Nanobody mutations at the surface of a DUF3168 protein

The target is a DUF3168 domain-containing protein from Lactobacillales. The site spans two helices, a loop rich in aspartate and asparagine, and neighboring strands.

Target sequence: MIDLISELTTAFRTVVPESFYLKNNKETVIYPYLTFSYTGEPLAKNIKGFYLDVDIFDDNGKDNERIEQAMSQLVDFVDNDDNRIMTDELFIRFDYIKPNPIPTNSDTLQRRYAQIYVRADWRNK

Starting nanobody: QLQLVESGGGLVQAGGSMRLSCAASRNIIGLTLGWHRQAPGKQRELVAKIGNVNIQYADSVKGRFTISRDNTKNTVYLQMNSLKVEDTAVYYCAASRHRNKDPYWGQGTQVTVSS

A model of the two together, with the target as the first chain:
């Protein structure tokens, strides 16, 4: 599980440099940033499926262009088969993404949510 | 709507080095970028491709060529070292979102390696 979280964090950082598991604990928050959490289930002997809850936050006032670009880039990342994660121990496949753009009335904080389904295979060396 | 412009090609002596650049007209995060080449009388072949985390090279260039990307500049690079005469070709930049869609292509840049 730590290896899965580490690999997912690294991959999300290629899309949104400020990406964190669960919450952003930095003393100085840099926007935009991404957080994710998961719920896992067994699919086969060495294969597990995960639903990722992914949030992107921004602080750009009434201008939503930057957060919309970040979400679009995340969608492109997930939909691109060439972005599979492959290490000696772990293979991660992104199956699909469901963006859910819930409008907010906050002038100080912008938020976009997506659910991503992933499958992970812990490889036998 | 994505436009790709290659630069950095030219004439180089065998054993030399050259860097190609490809500038994209919009953000490339999440996309696969790559270099292909076509020598006279031959089919276009993959040289290297780079996703957000994955890199793939053709066997003929492994250890000599390095692909990289700078997402803040919307640019992908091909560093070519230890060049050989057989590396002579037109080099094309390519970008794709999804493997089932045709890639976007640049117009190409000529690389000529002389002995």
């Amino acid at each position: 599980m730590i290896d899965l979280i580490s690999e997912l964090t690294t991959a999300f950082r290629t899309v949104v440099p400020e990406s964190f598991y669960l919450k952003n604990n930095k003393e100085t928050v840099i926007y935009p940033y991404l957080t994710f959490s998961y719920t896992g289930e067994p699919l086969a002997k060495n294969i597990k499926g995960f639903y990722l809850d992914v949030d992107i936050f921004d602080d750009n006032g009434k201008d939503n262009e930057r957060i919309e670009q970040a979400m679009s880039q995340l969608v492109d990342f997930v939909d691109n088969d060439d972005n599979r994660i492959m290490t000696d121990e772990l293979f991660i496949r992104f199956d699909y993404i469901k963006p859910n753009p819930i409008p907010t009335n906050s002038d100080t904080l912008q938020r976009r949510y997506a659910q991503i389904y992933v499958r992970a295979d812990w490889r036998n060396k | 709507q994505l436009q790709l412009v290659e630069s950095g090609g030219g004439l180089v002596q065998a054993g030399g080095s050259m860097r190609l650049s490809c500038a994209a007209s919009r953000n490339i995060i999440g996309l696969t970028l790559g270099w292909h080449r076509q020598a006279p009388g031959k089919q276009r072949e993959l040289v290297a491709k780079i996703g957000n985390v994955n890199i793939q090279y053709a066997d003929s260039v492994k250890g000599r060529f390095t692909i990289s990307r700078d997402n803040t500049k919307n640019t992908v690079y091909l560093q070519m070292n230890s060049l050989k005469v057989e590396d002579t070709a037109v080099y094309y930049c390519a970008a794709s979102r999804h493997r089932n869609k045709d890639p976007y292509w640049g117009q190409g840049t000529q690389v000529t390696v002389s002995s």

All structures and outcomes here are computed from models of the interface, not measured. Numbering is sequential along each chain and follows no antibody scheme. Mutations are always in the nanobody, and each design is compared with the baseline, the best design so far, beginning with the starting sequence. Mutations carry forward only when their design becomes the baseline.

What happens with T to H at position 32 and N to Q at position 52? T32 in CDR1 hydrogen-bonds to target N80 and D82, and N52 in CDR2 to target T14 and N83. This design is expected to be a weaker binder. Its placement is uncertain, but both replacements are larger and may not fit these close polar contacts.

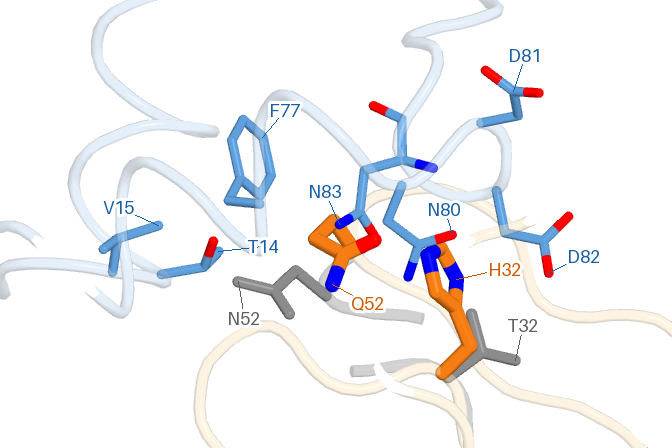
T to H at position 32 and N to Q at position 52, overlaid on the baseline pose, with old side chains gray, new ones orange, and target residues including T14, N80 and D82 blue. Here and below, any dashes link polar atoms that lie close in one sampled model; some don't hold up in repeat predictions, and the text doesn't count them.

How does G to A at position 30 fare alongside T to S at position 32? The G30 backbone hydrogen-bonds to target N80 and N83, while T32 lies against target D82. A weaker binder is expected, with no reliable picture of its contacts. Alanine may crowd the backbone's approach, or serine may miss threonine's methyl contact.

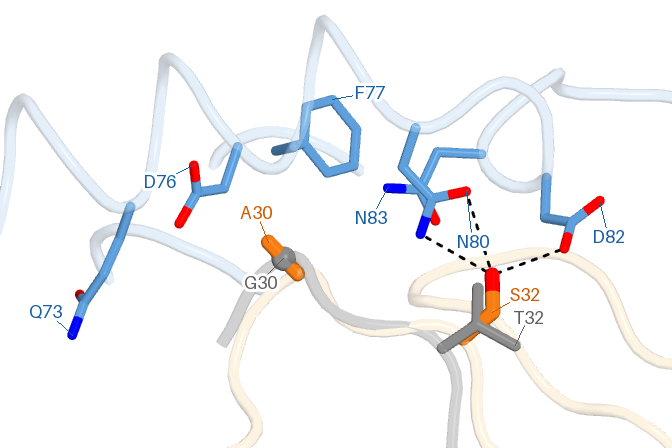
G to A at position 30 and T to S at position 32, near target N80, D82 and N83.

What if G to A at position 30 comes with R to Q at position 97? G30 meets the target loop, and R97 in CDR3 forms a salt bridge with target D76. Predicted binding is again weaker. The new contacts are unresolved, though crowding at position 30 or the lost charge could be responsible.

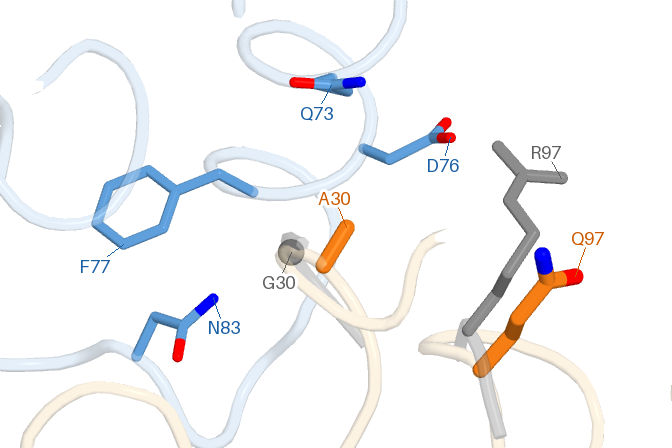
G to A at position 30 and R to Q at position 97, near target D76 and N83.

What follows from K to H at position 49 and N to M at position 54? K49 forms a salt bridge with target D82, and N54 hydrogen-bonds to the backbone of target D82 and R84. The design is expected to bind more weakly and cannot be placed reliably. Mostly neutral histidine and nonpolar methionine are probably poor substitutes in those interactions.

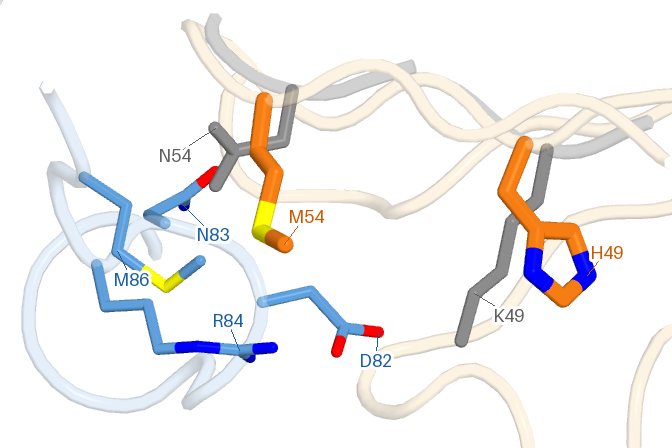
K to H at position 49 and N to M at position 54, near target D82 and R84.

How do N to D at position 27 and H to F at position 98 affect the design? N27 hydrogen-bonds to target Q73, and H98 rests against target D79. The prediction is a weaker binder, without a dependable pose. Phenylalanine may suit an acidic neighbor poorly, but the two effects cannot be separated.

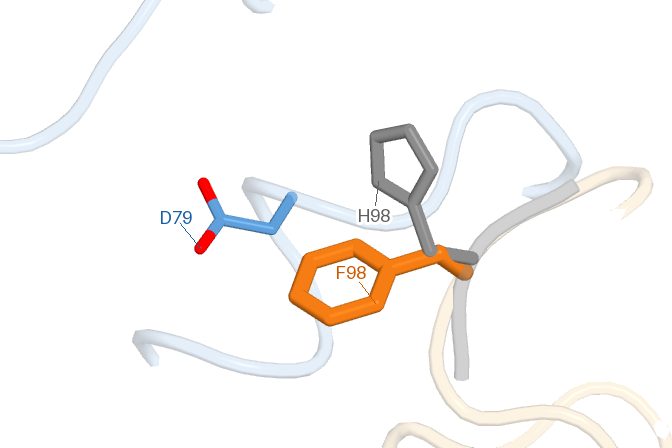
H to F at position 98, overlaid on the baseline pose beside target D79.

What about N to R at position 27 with L to S at position 31? N27 bonds to target Q73, while L31 leans on target D76. This design is expected to bind about as well as the baseline, which stays. R27 now lies against target Q69, and S31 only grazes target N80. These positions may be tolerant, or a gain may offset a loss.

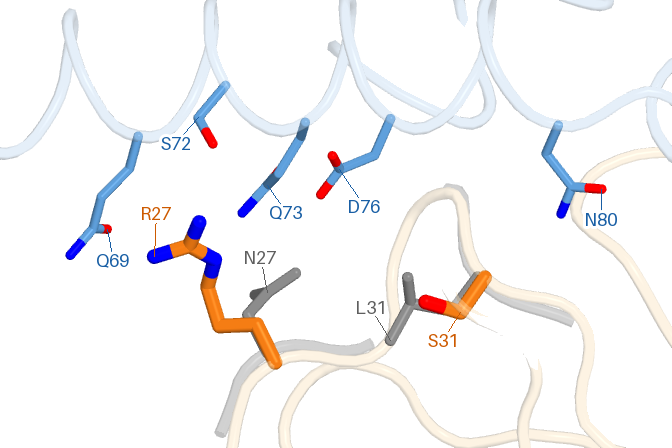
N to R at position 27 and L to S at position 31, near target Q69, Q73 and D76.

What is the effect of I to E at position 29 and V to L at position 53? I29 nestles against target V15 and Q73, while V53 just brushes target A11, T14, N83 and R84. Together the mutations are expected to give a weaker binder. The pose is uncertain, but placing a charge beside nonpolar target V15 is a plausible cost.

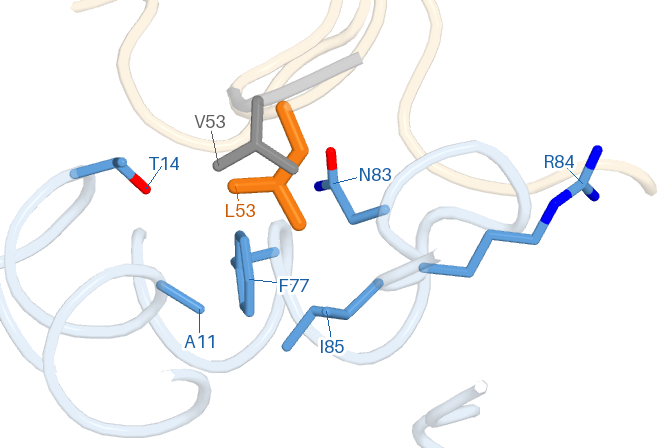
V to L at position 53, near target A11, F77 and R84.

How does G to A at position 30 do with K to R at position 101? G30 bonds to the target loop, whereas K101 has no consistent target contact. Binding is predicted to weaken. No trustworthy pose emerges, but suspicion falls on alanine, since the other mutation conserves charge at a position that contributes little contact.

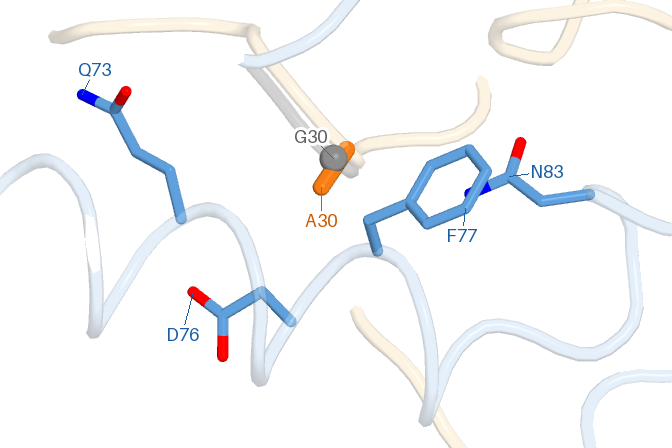
G to A at position 30, near target Q73, D76, F77 and N83.

What comes of T to I at position 32 and R to E at position 97? T32 hydrogen-bonds to target N80 and D82, and R97 pairs with target D76. This is expected to be a weaker binder, and its contacts are unclear. Isoleucine lacks the bonding hydroxyl, and glutamate would probably repel target D76.

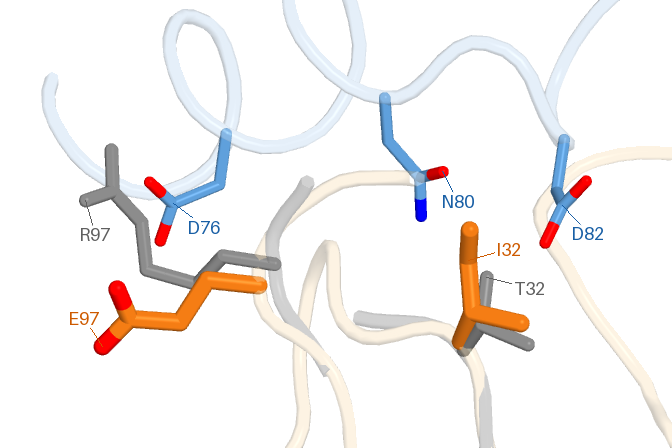
T to I at position 32 and R to E at position 97, overlaid on the baseline pose near target D76, N80 and D82.

How does the design respond to L to N at position 31 and R to S at position 99? L31 lies against target D76, and R99 forms a salt bridge with target D81. Predicted binding is essentially unchanged, and the baseline stays. The new contacts cannot be read with confidence, but the result suggests that neither old interaction is indispensable.

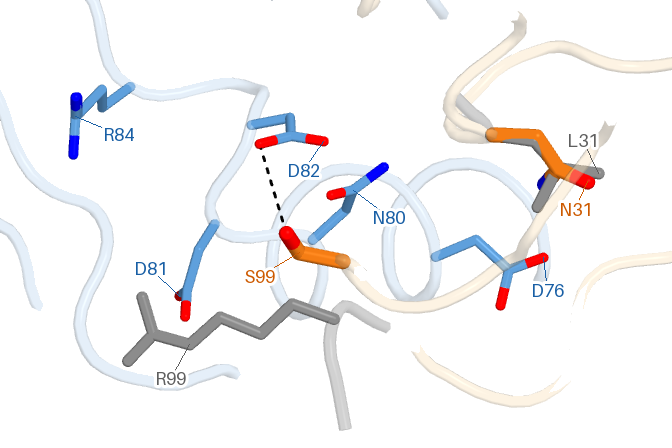
L to N at position 31 and R to S at position 99, near target D76, N80 and D81.

Where do N to D at position 52 and N to L at position 54 lead? N52 touches target T14, F77 and N83, and N54 bonds to the target loop's backbone. The result is weaker predicted binding and an unsettled pose. Aspartate may be unwelcome near the acidic loop, and leucine's side chain cannot form hydrogen bonds.

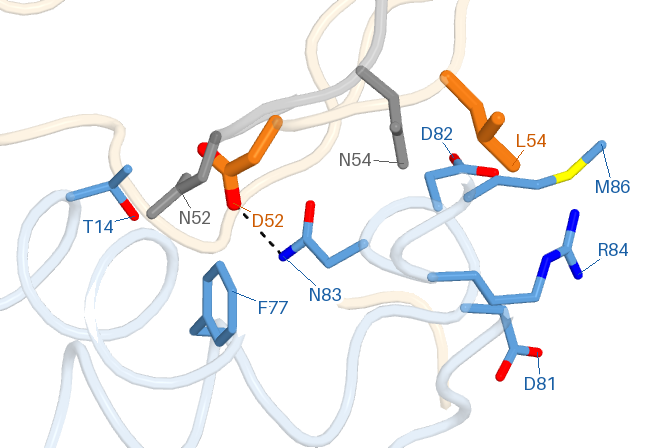
N to D at position 52 and N to L at position 54, near target T14, F77, D82 and R84.

And what of N to I at position 52 with N to E at position 54? N52 hydrogen-bonds to target T14, and N54 to the backbone of target D82 and R84. This too is expected to be a weaker binder. Its contacts are unknown, though isoleucine cannot keep the side-chain bond to target T14 and glutamate may be repelled by target D82.

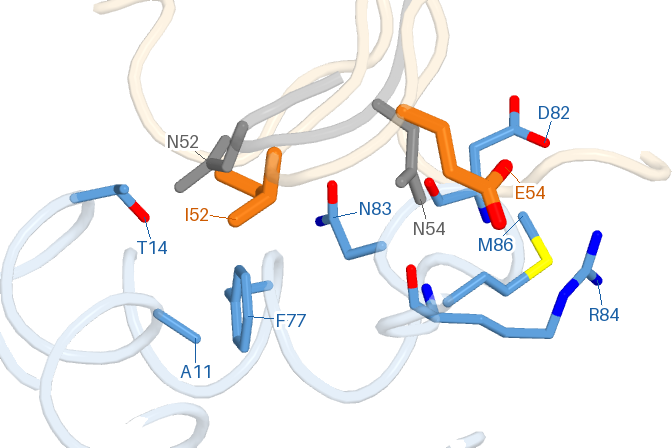
N to I at position 52 and N to E at position 54, overlaid on the baseline pose near target T14, D82 and R84.

What happens with N to D at position 27 and N to K at position 54? N27 bonds to target Q73, and N54 to the backbone of target D82 and R84. The design is expected to be a stronger binder and becomes the baseline. D27 keeps the hydrogen bond to target Q73 and also rests against it. K54 gives up the backbone bonds and lies along target D82, close to the like charge of target R84.

Elsewhere, R26 gains a salt bridge with target D76, and V53 settles against target F77. N52 adds a bond to the backbone of target T14 while losing its packing against target N83. The benefit may come from this broader adjustment, and neither mutation can be credited alone.

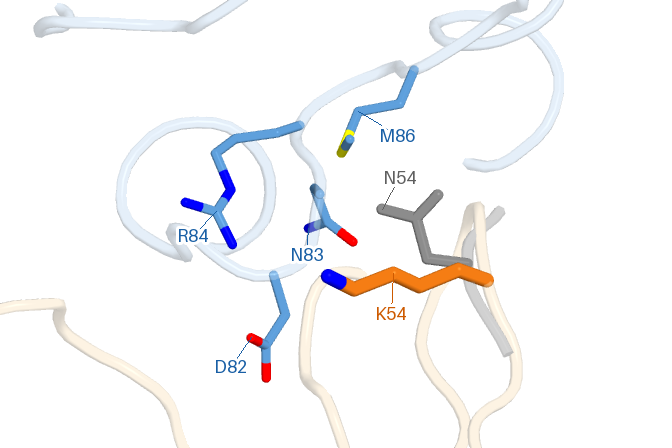
N to K at position 54, near target D82, N83 and R84.

How do G to A at position 30 and T to S at position 32 fare on this baseline? G30 bonds through its backbone to target N80 and N83, and T32 bonds to target N80 and D82. A far weaker binder is expected. No dependable pose is available, but the same pair has now set back two baselines, suggesting that the fit against the target loop leaves little room for change.

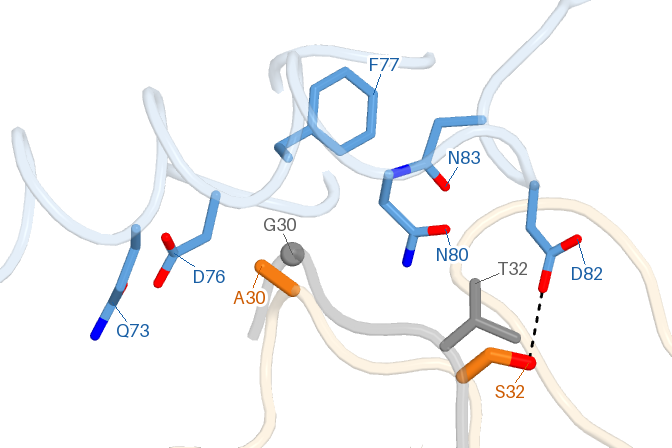
G to A at position 30 and T to S at position 32, near target F77, N80, D82 and N83.

What follows from R to K at position 26 and G to I at position 30? R26 pairs with target D76, and the G30 backbone meets target N80 and N83. Predicted binding falls sharply, and the contacts are unresolved. Lysine preserves the positive charge, so the likelier problem is a branched side chain where glycine lets the backbone approach closely.

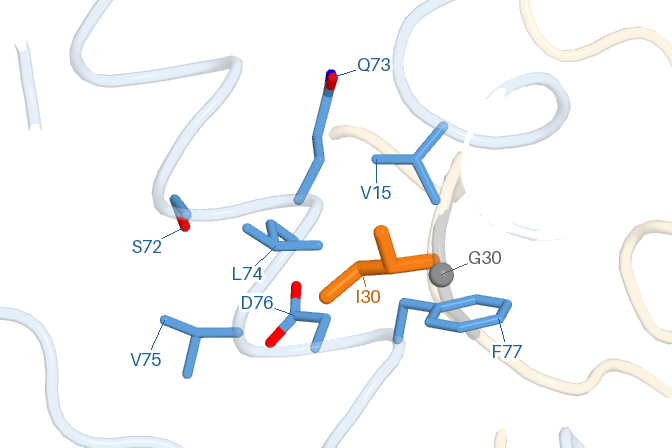
G to I at position 30, overlaid on the baseline pose near target Q73, D76 and F77.

What is the effect of I to W at position 29 with K to N at position 49? I29 fits against target V15 and Q73, and K49 forms a salt bridge with target D82. This design is expected to be a much weaker binder. It cannot be placed reliably, but tryptophan may be too bulky for the space, and asparagine has no charge to offer target D82.

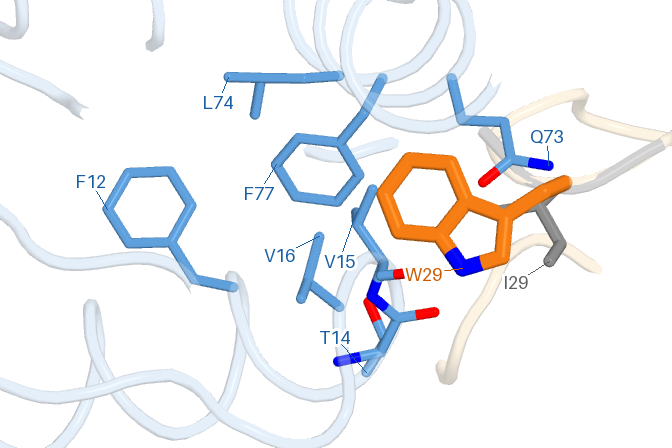
I to W at position 29, overlaid on the baseline pose near target V15, Q73 and F77.

What about V to L at position 53 and S to K at position 96? V53 rests on target F77 and N83, while S96 in CDR3 only skims target N80. A far stronger binder is expected, and both mutations enter the baseline. L53 reaches target A11 and R84 as well as F77 and N83, and K96 forms salt bridges with target D81 and D82. The N52 backbone bond to target N83 and the R99 salt bridge with target D81 are lost.

The longer leucine probably fills a partly nonpolar patch, while lysine complements the acidic loop, though their shares cannot be separated. Leucine's fit here also suggests that glutamate at position 29 was the liability when those two came together.

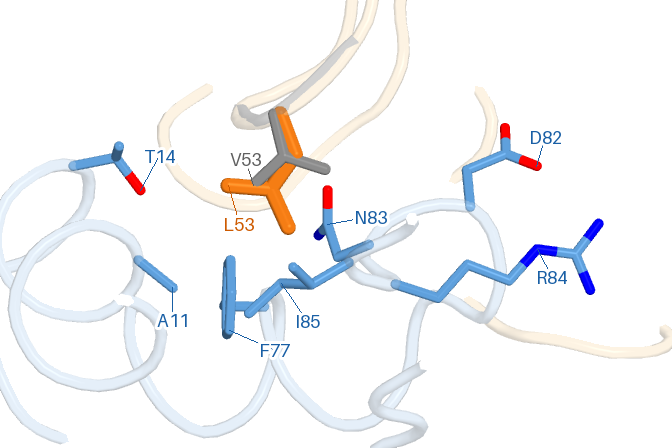
V to L at position 53, near target A11, F77, N83 and R84.

Where do G to I at position 51 and N to D at position 52 lead? G51 has no lasting target contact, while N52 bonds to both the side chain and backbone of target T14 and touches target F77. The design is expected to bind far more weakly. Its pose is uncertain, but isoleucine may crowd the target loop, and aspartate would put a charge against target F77 while removing a hydrogen-bond donor.

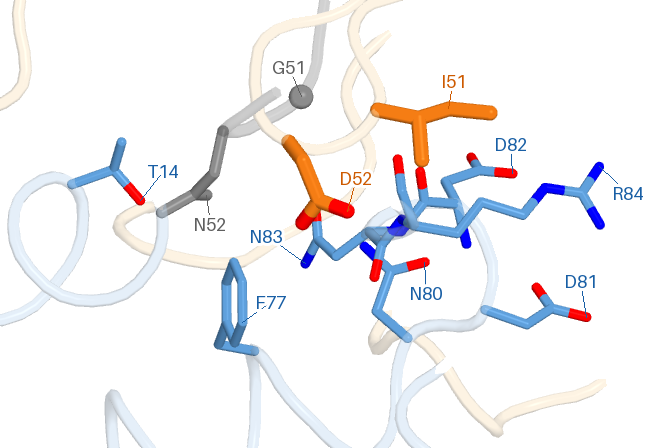
G to I at position 51 and N to D at position 52, overlaid on the baseline pose near target T14, F77, D82 and N83.

What comes of G to S at position 51 and K to N at position 54? G51 makes no consistent contact, and K54 lies along target D82, near the positive charge of target R84. This is expected to be a stronger binder and becomes the baseline. S51 rests against target D82 and hydrogen-bonds to its backbone and to target N83. N54, the starting residue, again bonds to the backbone of target D82 and R84.

N52 also regains its backbone bond to target N83, and R99 bonds to the backbone of target D79. A fuller hydrogen-bond network and relief of charge repulsion could both contribute. The result leaves open whether lysine at position 54 was ever helpful in itself.

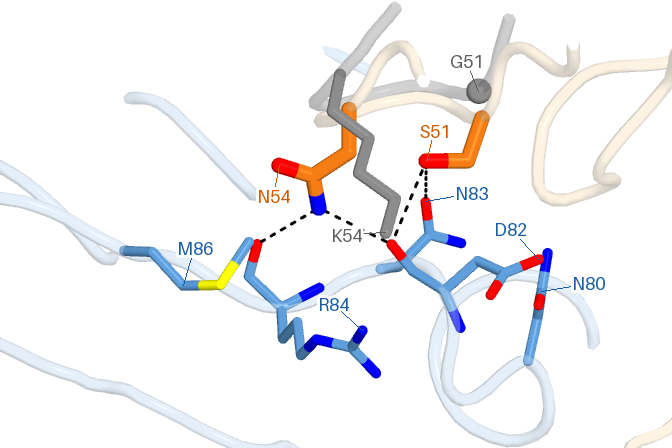
G to S at position 51 and K to N at position 54, near target D82, N83 and R84.

This last design is the best overall and is expected to be a far stronger binder than the starting nanobody, with a confidently predicted interface. It carries N to D at position 27, G to S at position 51, V to L at position 53 and S to K at position 96.

Final nanobody: QLQLVESGGGLVQAGGSMRLSCAASRDIIGLTLGWHRQAPGKQRELVAKISNLNIQYADSVKGRFTISRDNTKNTVYLQMNSLKVEDTAVYYCAAKRHRNKDPYWGQGTQVTVSS

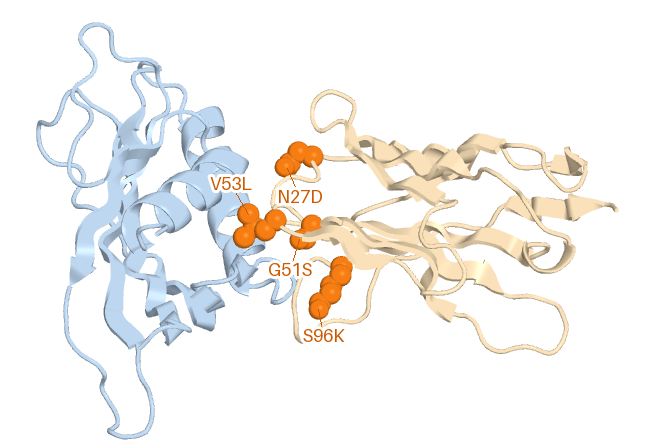
The final complex, with the target pale blue, the nanobody pale orange, and the side chains that differ from the start as orange spheres.

The predictions favor a binder that meets this target's aspartates with positive charge: K49 against target D82, K96 against target D81 and R97 against target D76. They also favor compact residues that hydrogen-bond along the target's N80 to R84 loop, namely glycine at position 30, threonine at 32, serine at 51 and asparagine at 52 and 54, with N52 also reaching target T14. Medium-sized nonpolar side chains suit the helical surface, with I29 on target V15 and L53 on target A11 and F77. Binder positions 27, 31 and 99 appear more forgiving.

Because the mutations come in pairs, these preferences are inferences. The predictions argue most consistently against adding a side chain at position 30 or replacing T32 or N52. They also discourage a negative charge or a bulky ring at position 29, a large residue at position 51, and loss of the positive charge at positions 49 and 97.